# Remodelling a minibinder against a DUF6985 protein

A phenylalanine, set in a loop just before a glycine, was the most distinctive residue of this site. It offered a large aromatic ring amid mostly polar and charged surroundings, drawn from helices, loops and a short piece of strand. The target was a DUF6985 domain-containing protein from Enterocloster clostridioformis, possibly a single domain of it.

Target sequence: MNSNEIEDMSITIKMFGRQYTISLIFRLRENAGSACITPEMVAAAKKFSENINVKIAEATTAIRHFYETEVKDRAEDGFCEYSKLCTSADLCKVVKPSRIYIDDVNDGNTSEVFLGFIFECSWNKDGFAIRYDSDGNIVGVGTAAIME

Starting binder, a minibinder of 93 residues: SYDGYEVYAPVFPLKHDGETYLEYDFVIVDEDGEAYTFFVVVAPDYAIIYDPDNEEYYYLSNDDGSFSLDSDDIDEDIEKLIDIIIDYLESNQ

In silico complex, binder last:
Amino acid sequence: MNSNEIEDMSITIKMFGRQYTISLIFRLRENAGSACITPEMVAAAKKFSENINVKIAEATTAIRHFYETEVKDRAEDGFCEYSKLCTSADLCKVVKPSRIYIDDVNDGNTSEVFLGFIFECSWNKDGFAIRYDSDGNIVGVGTAAIME
Amino acid sequence: SYDGYEVYAPVFPLKHDGETYLEYDFVIVDEDGEAYTFFVVVAPDYAIIYDPDNEEYYYLSNDDGSFSLDSDDIDEDIEKLIDIIIDYLESNQ
């Protein structure tokens, strides 16, 4: 009963020129975060959701940059081979949005709320994540471990 | 913003055949909150707009940062969005 209680909501987003229905989930952590949904978590979720189209554009760019810098040389083949110019729309071939977490770290007196946009991807079975602070600024890009 | 639309266009460098291009990932939001997505690649003397919703490409000439639409037979509603893209590109170089 210590962690990972999740309140599910579905949202529909447009990313890579495609529609996805994904879950927006409050992640509860009895010992390292909050044991219940806090007003700060709700406010961060609301702010993120109200700006979702901007956050999607920023996420798309962050994924493209990460792929070009960290993945491309190790991958068998990319999402865009031999076409003249490809765009980030082609990322749909190797990346799929999965869910958004609203999460925190809480020491009993203070709380640090953050968000994670989680993706399935072709280069890592554990997926890919973008971490945001409570204001919606990207503060990390990588695997799901950045959500710890 | 442009003519009541909000425009968001993060940009990053794209490399292709040893050349560096700029990609703008446009999201244009109208007064009703409807979002339109375009992927725009800007080269020194042309630009290409990909419209994923219609699976269409639109071509622009680029004369030192002055863009004009080269493509024909474009739906009036799409052409308005392309004009917004052009205004954005010319204002943010």
């Amino acid at each position: 009963m210590n962690s990972n209680e999740i309140e599910d909501m579905s949202i529909t987003i447009k990313m890579f020129g495609r529609q996805y229905t994904i879950s927006l989930i409050f992640r509860l952590r009895e010992n390292a975060g909050s044991a219940c949904i806090t007003p700060e978590m709700v406010a961060a979720a609301k702010k993120f959701s109200e700006n979702i189209n901007v956050k999607i554009a920023e996420a798309t760019t962050a994924i493209r940059h990460f792929y070009e810098t960290e993945v491309k040389d190790r991958a068998e083949d990319g999402f865009c081979e031999y076409s003249k110019l490809c765009t980030s729309a082609d990322l749909c071939k190797v990346v799929k949005p999965s869910r958004i977490y609203i999460d925190d770290v809480n020491d009993g007196n203070t709380s640090e709320v953050f968000l994670g946009f989680i993706f399935e991807c072709s280069w890592n079975k554990d997926g890919f994540a973008i971490r945001y602070d409570s204001d919606g600024n990207i503060v990390g890009v990588g695997t799901a471990a950045i959500m710890e | 913003s442009y003519d009541g639309y909000e425009v968001y266009a993060p940009v990053f460098p794209l490399k292709h055949d040893g050349e560096t291009y700029l990609e703008y990932d446009f999201v244009i939001v109208d007064e009703d909150g409807e979002a339109y997505t375009f992927f725009v690649v800007v080269a020194p003397d042309y630009a290409i707009i990909y419209d994923p919703d219609n699976e269409e490409y639109y071509y622009l000439s680029n004369d030192d940062g002055s863009f004009s639409l080269d493509s024909d037979d474009i739906d009036e509603d799409i052409e308005k969005l392309i004009d917004i893209i052009i205004d954005y590109l010319e204002s943010n170089q």

Every structure and outcome here was computed by structure prediction, and none was measured at the bench. The starting binder had no reliable placement on the target. In each round, a script made one or two replacements in the running best, and the result was compared with that design.

## Round 1: histidine 16 to proline

Changing the binder's histidine 16 to proline was predicted to diminish binding. Neither version docked convincingly, so no contact could explain the loss. The position lay in the second strand, where proline, with its restricted backbone and missing amide hydrogen, may have disturbed the sheet.

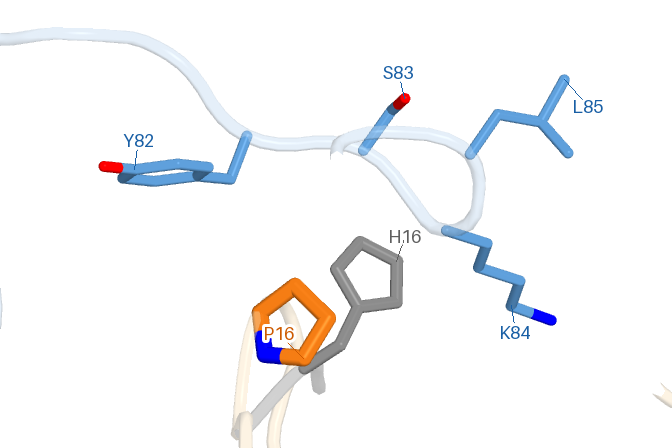
Histidine 16 to proline near target Tyr82, Ser83, Lys84 and Leu85, with the old side chain in gray, the new one in orange and target residues in blue. Here and below, any dashes link polar atoms that lie close in one sampled model; the discussion ignores those that don't recur across predictions.

## Round 2: phenylalanine 39 to leucine and tyrosine 46 to phenylalanine

Together, phenylalanine 39 to leucine and tyrosine 46 to phenylalanine were expected to diminish binding. The first removed an aromatic ring from the binder's fourth strand, and the second removed a hydroxyl from its fifth. The placement remained uncertain, and the loss could not be assigned to either replacement.

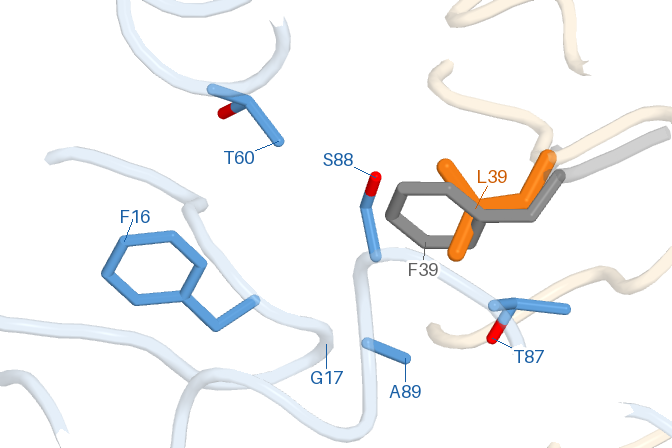
Phenylalanine 39 to leucine, with target Phe16, Gly17, Thr60, Thr87, Ser88 and Ala89.

## Round 3: valine 11 to proline

Valine 11 to proline left predicted binding about the same, and the starting design stayed the running best. Proline is usually awkward in a strand, but this position at the beginning of the second strand may have been more forgiving. There were no trustworthy contacts to compare.

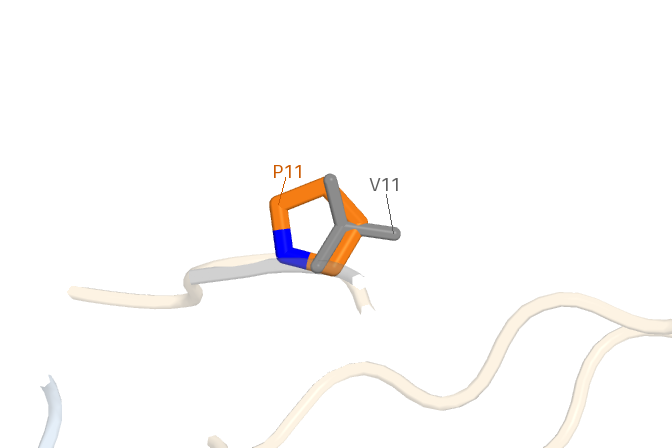
Valine 11 to proline, with no target residue near enough to be drawn.

## Round 4: proline 10 to leucine

The model predicted that proline 10 to leucine would diminish binding. This binder residue sat in the loop leading into the second strand, and its ring may have helped hold the loop in shape. With neither version securely docked, that remained an inference.

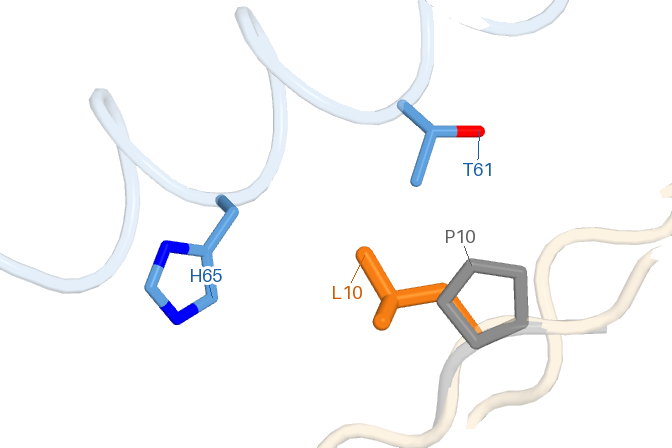
Proline 10 to leucine near target Thr61 and His65, with the old binder laid onto the new pose.

## Round 5: phenylalanine 12 to leucine and valine 41 to tyrosine

Phenylalanine 12 to leucine, combined with valine 41 to tyrosine, was predicted to diminish binding. A side chain shrank in the binder's second strand while another grew considerably in the fourth. Either could have upset packing, but no dependable interface emerged to show how.

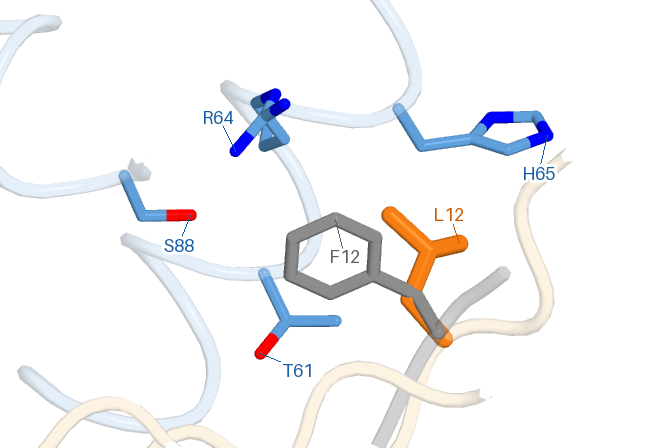
Phenylalanine 12 to leucine, with target Thr61, Arg64, His65 and Ser88.

## Round 6: aspartate 53 to tryptophan

Replacing aspartate 53 with tryptophan made little difference to predicted binding and was not kept. A small acid in a binder loop became a bulky aromatic, yet the binder still had no settled position. Added hydrophobic surface generally helps only when it has something to fit against.

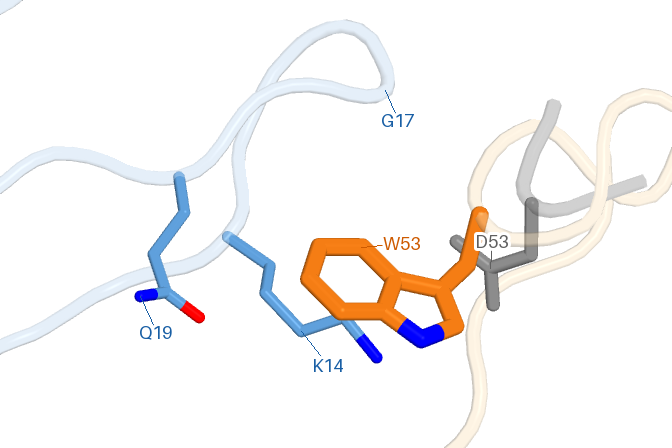
Aspartate 53 to tryptophan, with target Lys14, Gly17 and Gln19.

## Round 7: leucine 14 to glutamine and phenylalanine 39 to tyrosine

Binding was predicted to diminish with leucine 14 to glutamine and phenylalanine 39 to tyrosine. Both added polar groups to the binder's sheet, an amide in the second strand and a hydroxyl in the fourth. The docking stayed unreliable, and this round alone could not separate their effects.

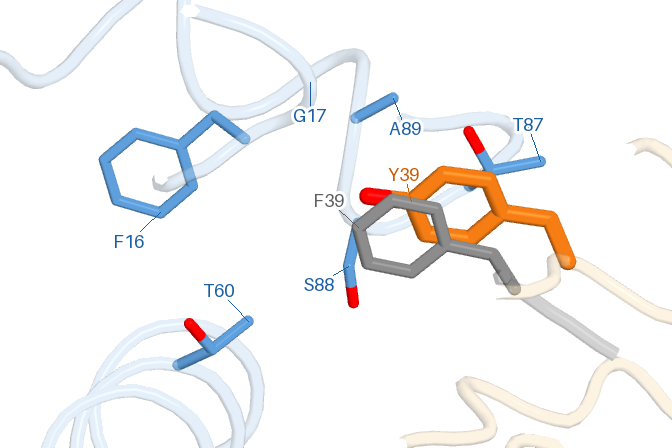
Phenylalanine 39 to tyrosine, with target Phe16, Gly17, Thr60, Thr87, Ser88 and Ala89.

## Round 8: phenylalanine 12 to tyrosine and isoleucine 48 to valine

The pairing of phenylalanine 12 to tyrosine with isoleucine 48 to valine was computed to diminish binding. The binder gained a hydroxyl on its second strand and lost a little hydrophobic bulk from its fifth. No credible contacts were available to explain the result.

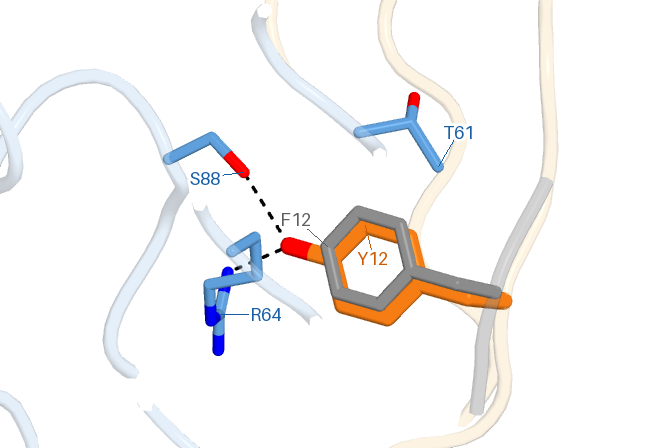
Phenylalanine 12 to tyrosine, with target Thr61, Arg64 and Ser88.

## Round 9: histidine 16 to tyrosine and phenylalanine 39 to histidine

Histidine 16 to tyrosine and phenylalanine 39 to histidine were jointly predicted to diminish binding. The ring in the binder's second strand grew, while the one in the fourth became smaller and more polar. The binder again failed to settle on the target, leaving the cause open.

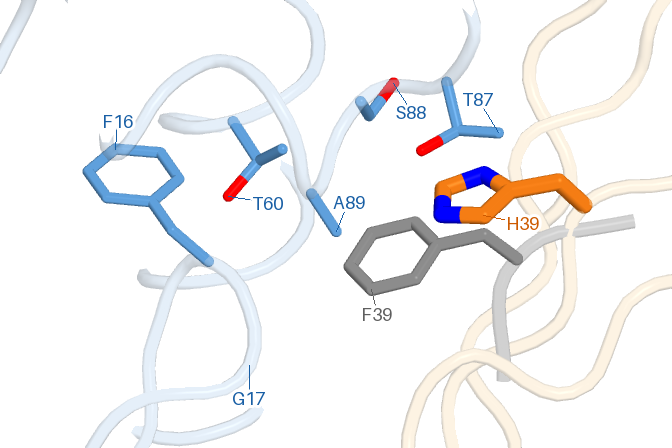
Phenylalanine 39 to histidine, with target Phe16, Gly17, Thr60, Thr87, Ser88 and Ala89.

## Round 10: proline 52 to isoleucine

With proline 52 to isoleucine, predicted binding held roughly steady. Isoleucine gave this binder loop more backbone freedom and a branched hydrophobic side chain, but no convincing placement followed. The starting design remained the running best.

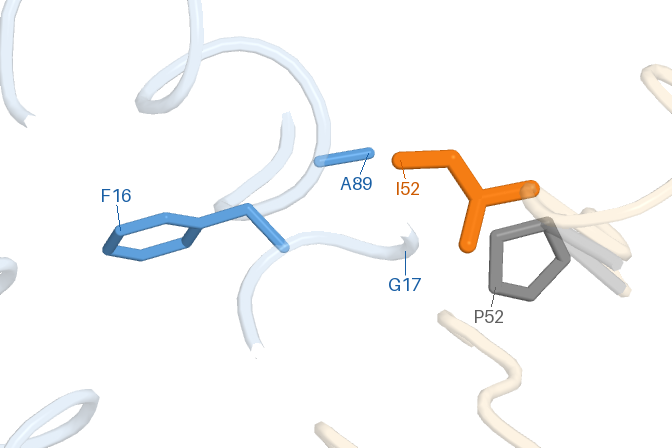
Proline 52 to isoleucine, with target Phe16, Gly17 and Ala89.

## Round 11: phenylalanine 39 to tyrosine

On its own, phenylalanine 39 to tyrosine was predicted to boost binding, and it became the running best. The binder now took up a well-defined position. From the fourth strand, Tyr39 formed a hydrogen bond to the backbone of target Phe16 and rested against target Phe16, Thr87, Ser88 and Ala89.

Tyrosine differs from phenylalanine by only a hydroxyl, so that group probably fixed the ring in place by reaching the target's backbone. Phenylalanine and leucine could offer no such bond, and histidine had a shorter reach, although the latter two were tried only in pairs. The result also implicated leucine 14 to glutamine in round 7, where the same tyrosine had been present.

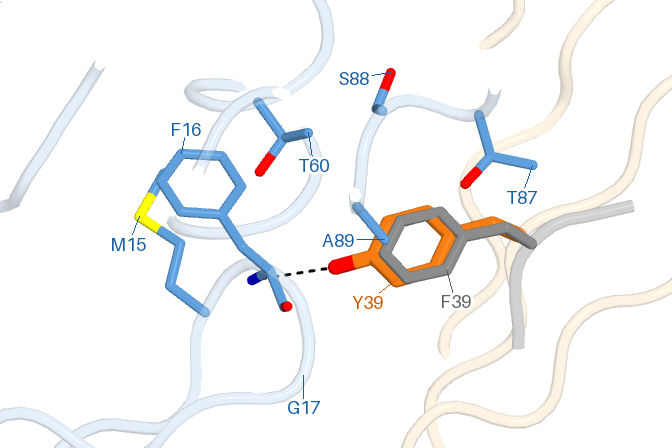
Phenylalanine 39 to tyrosine, with target Met15, Phe16, Gly17, Thr60, Thr87, Ser88 and Ala89.

## Round 12: proline 44 to lysine and aspartate 75 to serine

Proline 44 to lysine and aspartate 75 to serine had no clear effect on predicted binding and were not carried forward. Both lay in binder loops and made no lasting contact with the target before or after, which probably explained why the shift in charge mattered so little. Elsewhere, binder His16 came to lie against target Tyr82, without evident benefit.

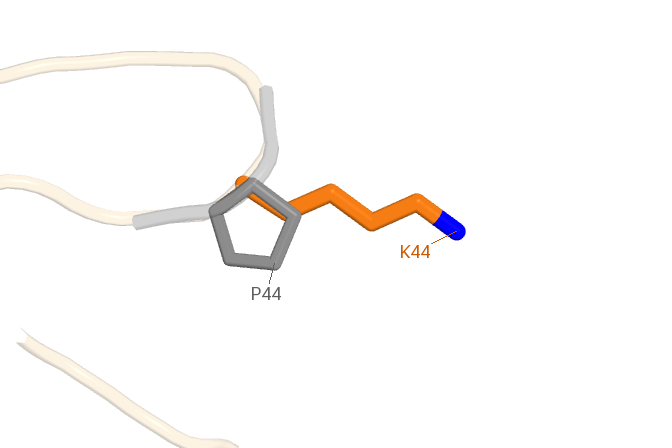
Proline 44 to lysine, with no target residue within drawing range.

## Round 13: lysine 15 to isoleucine and threonine 37 to glutamine

Lysine 15 to isoleucine and threonine 37 to glutamine were predicted to boost binding, and both entered the running best. Neither original residue had engaged the target consistently. Binder Ile15, in the second strand, only grazed target Lys72. Binder Gln37, in the fourth, packed against target Lys14 and hydrogen-bonded to its backbone.

Glutamine's extra length plausibly carried its amide to a backbone that threonine could not reach. Isoleucine may also have helped by removing a positive charge near a target lysine. Since the replacements came together, neither could take the credit alone.

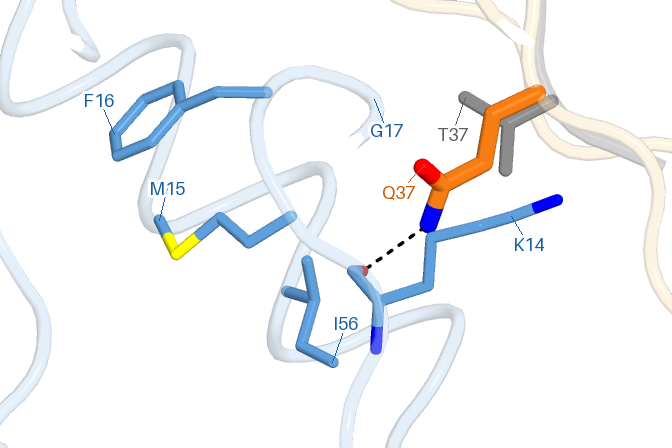
Threonine 37 to glutamine, with target Lys14, Met15, Phe16, Gly17 and Ile56.

## Round 14: phenylalanine 12 to valine

A boost in binding was predicted for phenylalanine 12 to valine, which was carried forward. In the binder's second strand, Phe12 had lain against target Arg64, His65 and Glu68, and Val12 kept only the first two. Binder Asp25 also exchanged its hydrogen bonds with target Thr61, including one to the backbone, for a packing contact.

These contacts did not readily explain the gain. Valine's compact, strand-favoring shape may have seated the sheet better against the helix. Smaller size could not be taken as a general rule, since leucine here had accompanied a predicted loss, albeit with a second replacement and in an undocked binder.

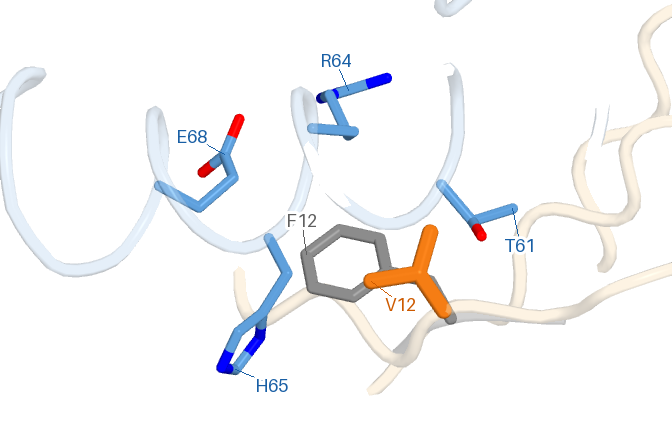
Phenylalanine 12 to valine, with target Thr61, Arg64, His65 and Glu68.

## Round 15: valine 11 to asparagine

Valine 11 to asparagine was predicted to leave binding essentially unchanged and was set aside. Both side chains merely brushed target Thr61, and binder Asp25 picked up a contact with target Ala57. As with proline earlier, this second-strand position seemed to matter little.

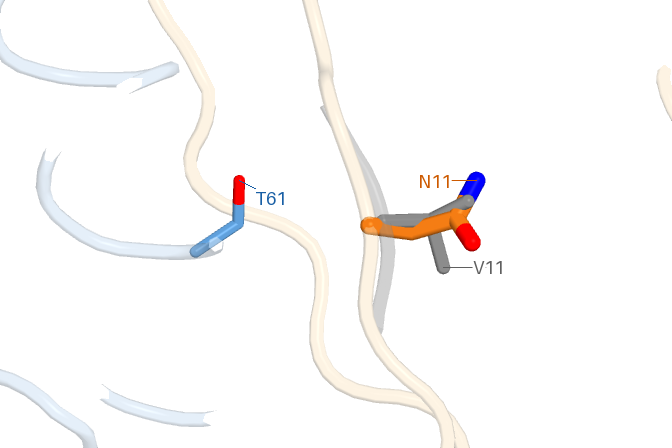
Valine 11 to asparagine, beside target Thr61.

## The resulting design

The overall best was the design from round 14, carrying Val12, Ile15, Gln37 and Tyr39. Its predicted binding was far better than that of the start, and its interface was modelled with confidence.

Final sequence: SYDGYEVYAPVVPLIHDGETYLEYDFVIVDEDGEAYQFYVVVAPDYAIIYDPDNEEYYYLSNDDGSFSLDSDDIDEDIEKLIDIIIDYLESNQ

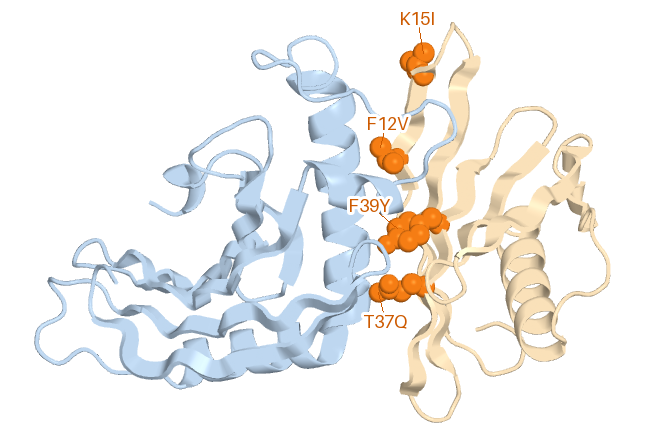
The whole final complex, with the target in pale blue, the binder in pale orange and side chains that differ from the start as orange spheres.

## What the predictions favored

The predictions favored a binder sheet whose polar side chains reached the target's backbone. Tyrosine at binder position 39, bonding to target Phe16, had the clearest support. Glutamine at 37 did likewise at target Lys14, though it was tested only alongside Ile15.

Along the target's helix, the modelled interface relied largely on modest hydrophobic side chains. Binder Pro10 met Ala57, Glu58 and Thr61, Val12 met Arg64 and His65, and Leu14 met Arg64 and Glu68. Binder Tyr8, Asp25, Val27 and Ala35 extended this surface over target Asn53, Val54, Thr60 and Thr61, while binder Tyr50 and Pro52 covered target Ala89 and Gly17.

Two binder acids paired with target bases: Glu23 formed a salt bridge with Arg64 and also hydrogen-bonded to Ser88, and Asp53 formed a salt bridge with Lys14. Their importance was not tested in the docked binder.

The predictions argued against leucine at binder position 10, proline at 16, glutamine at 14, and keeping phenylalanine at 12 or 39. Replacements at position 11 and in loops away from the target offered no expected gain.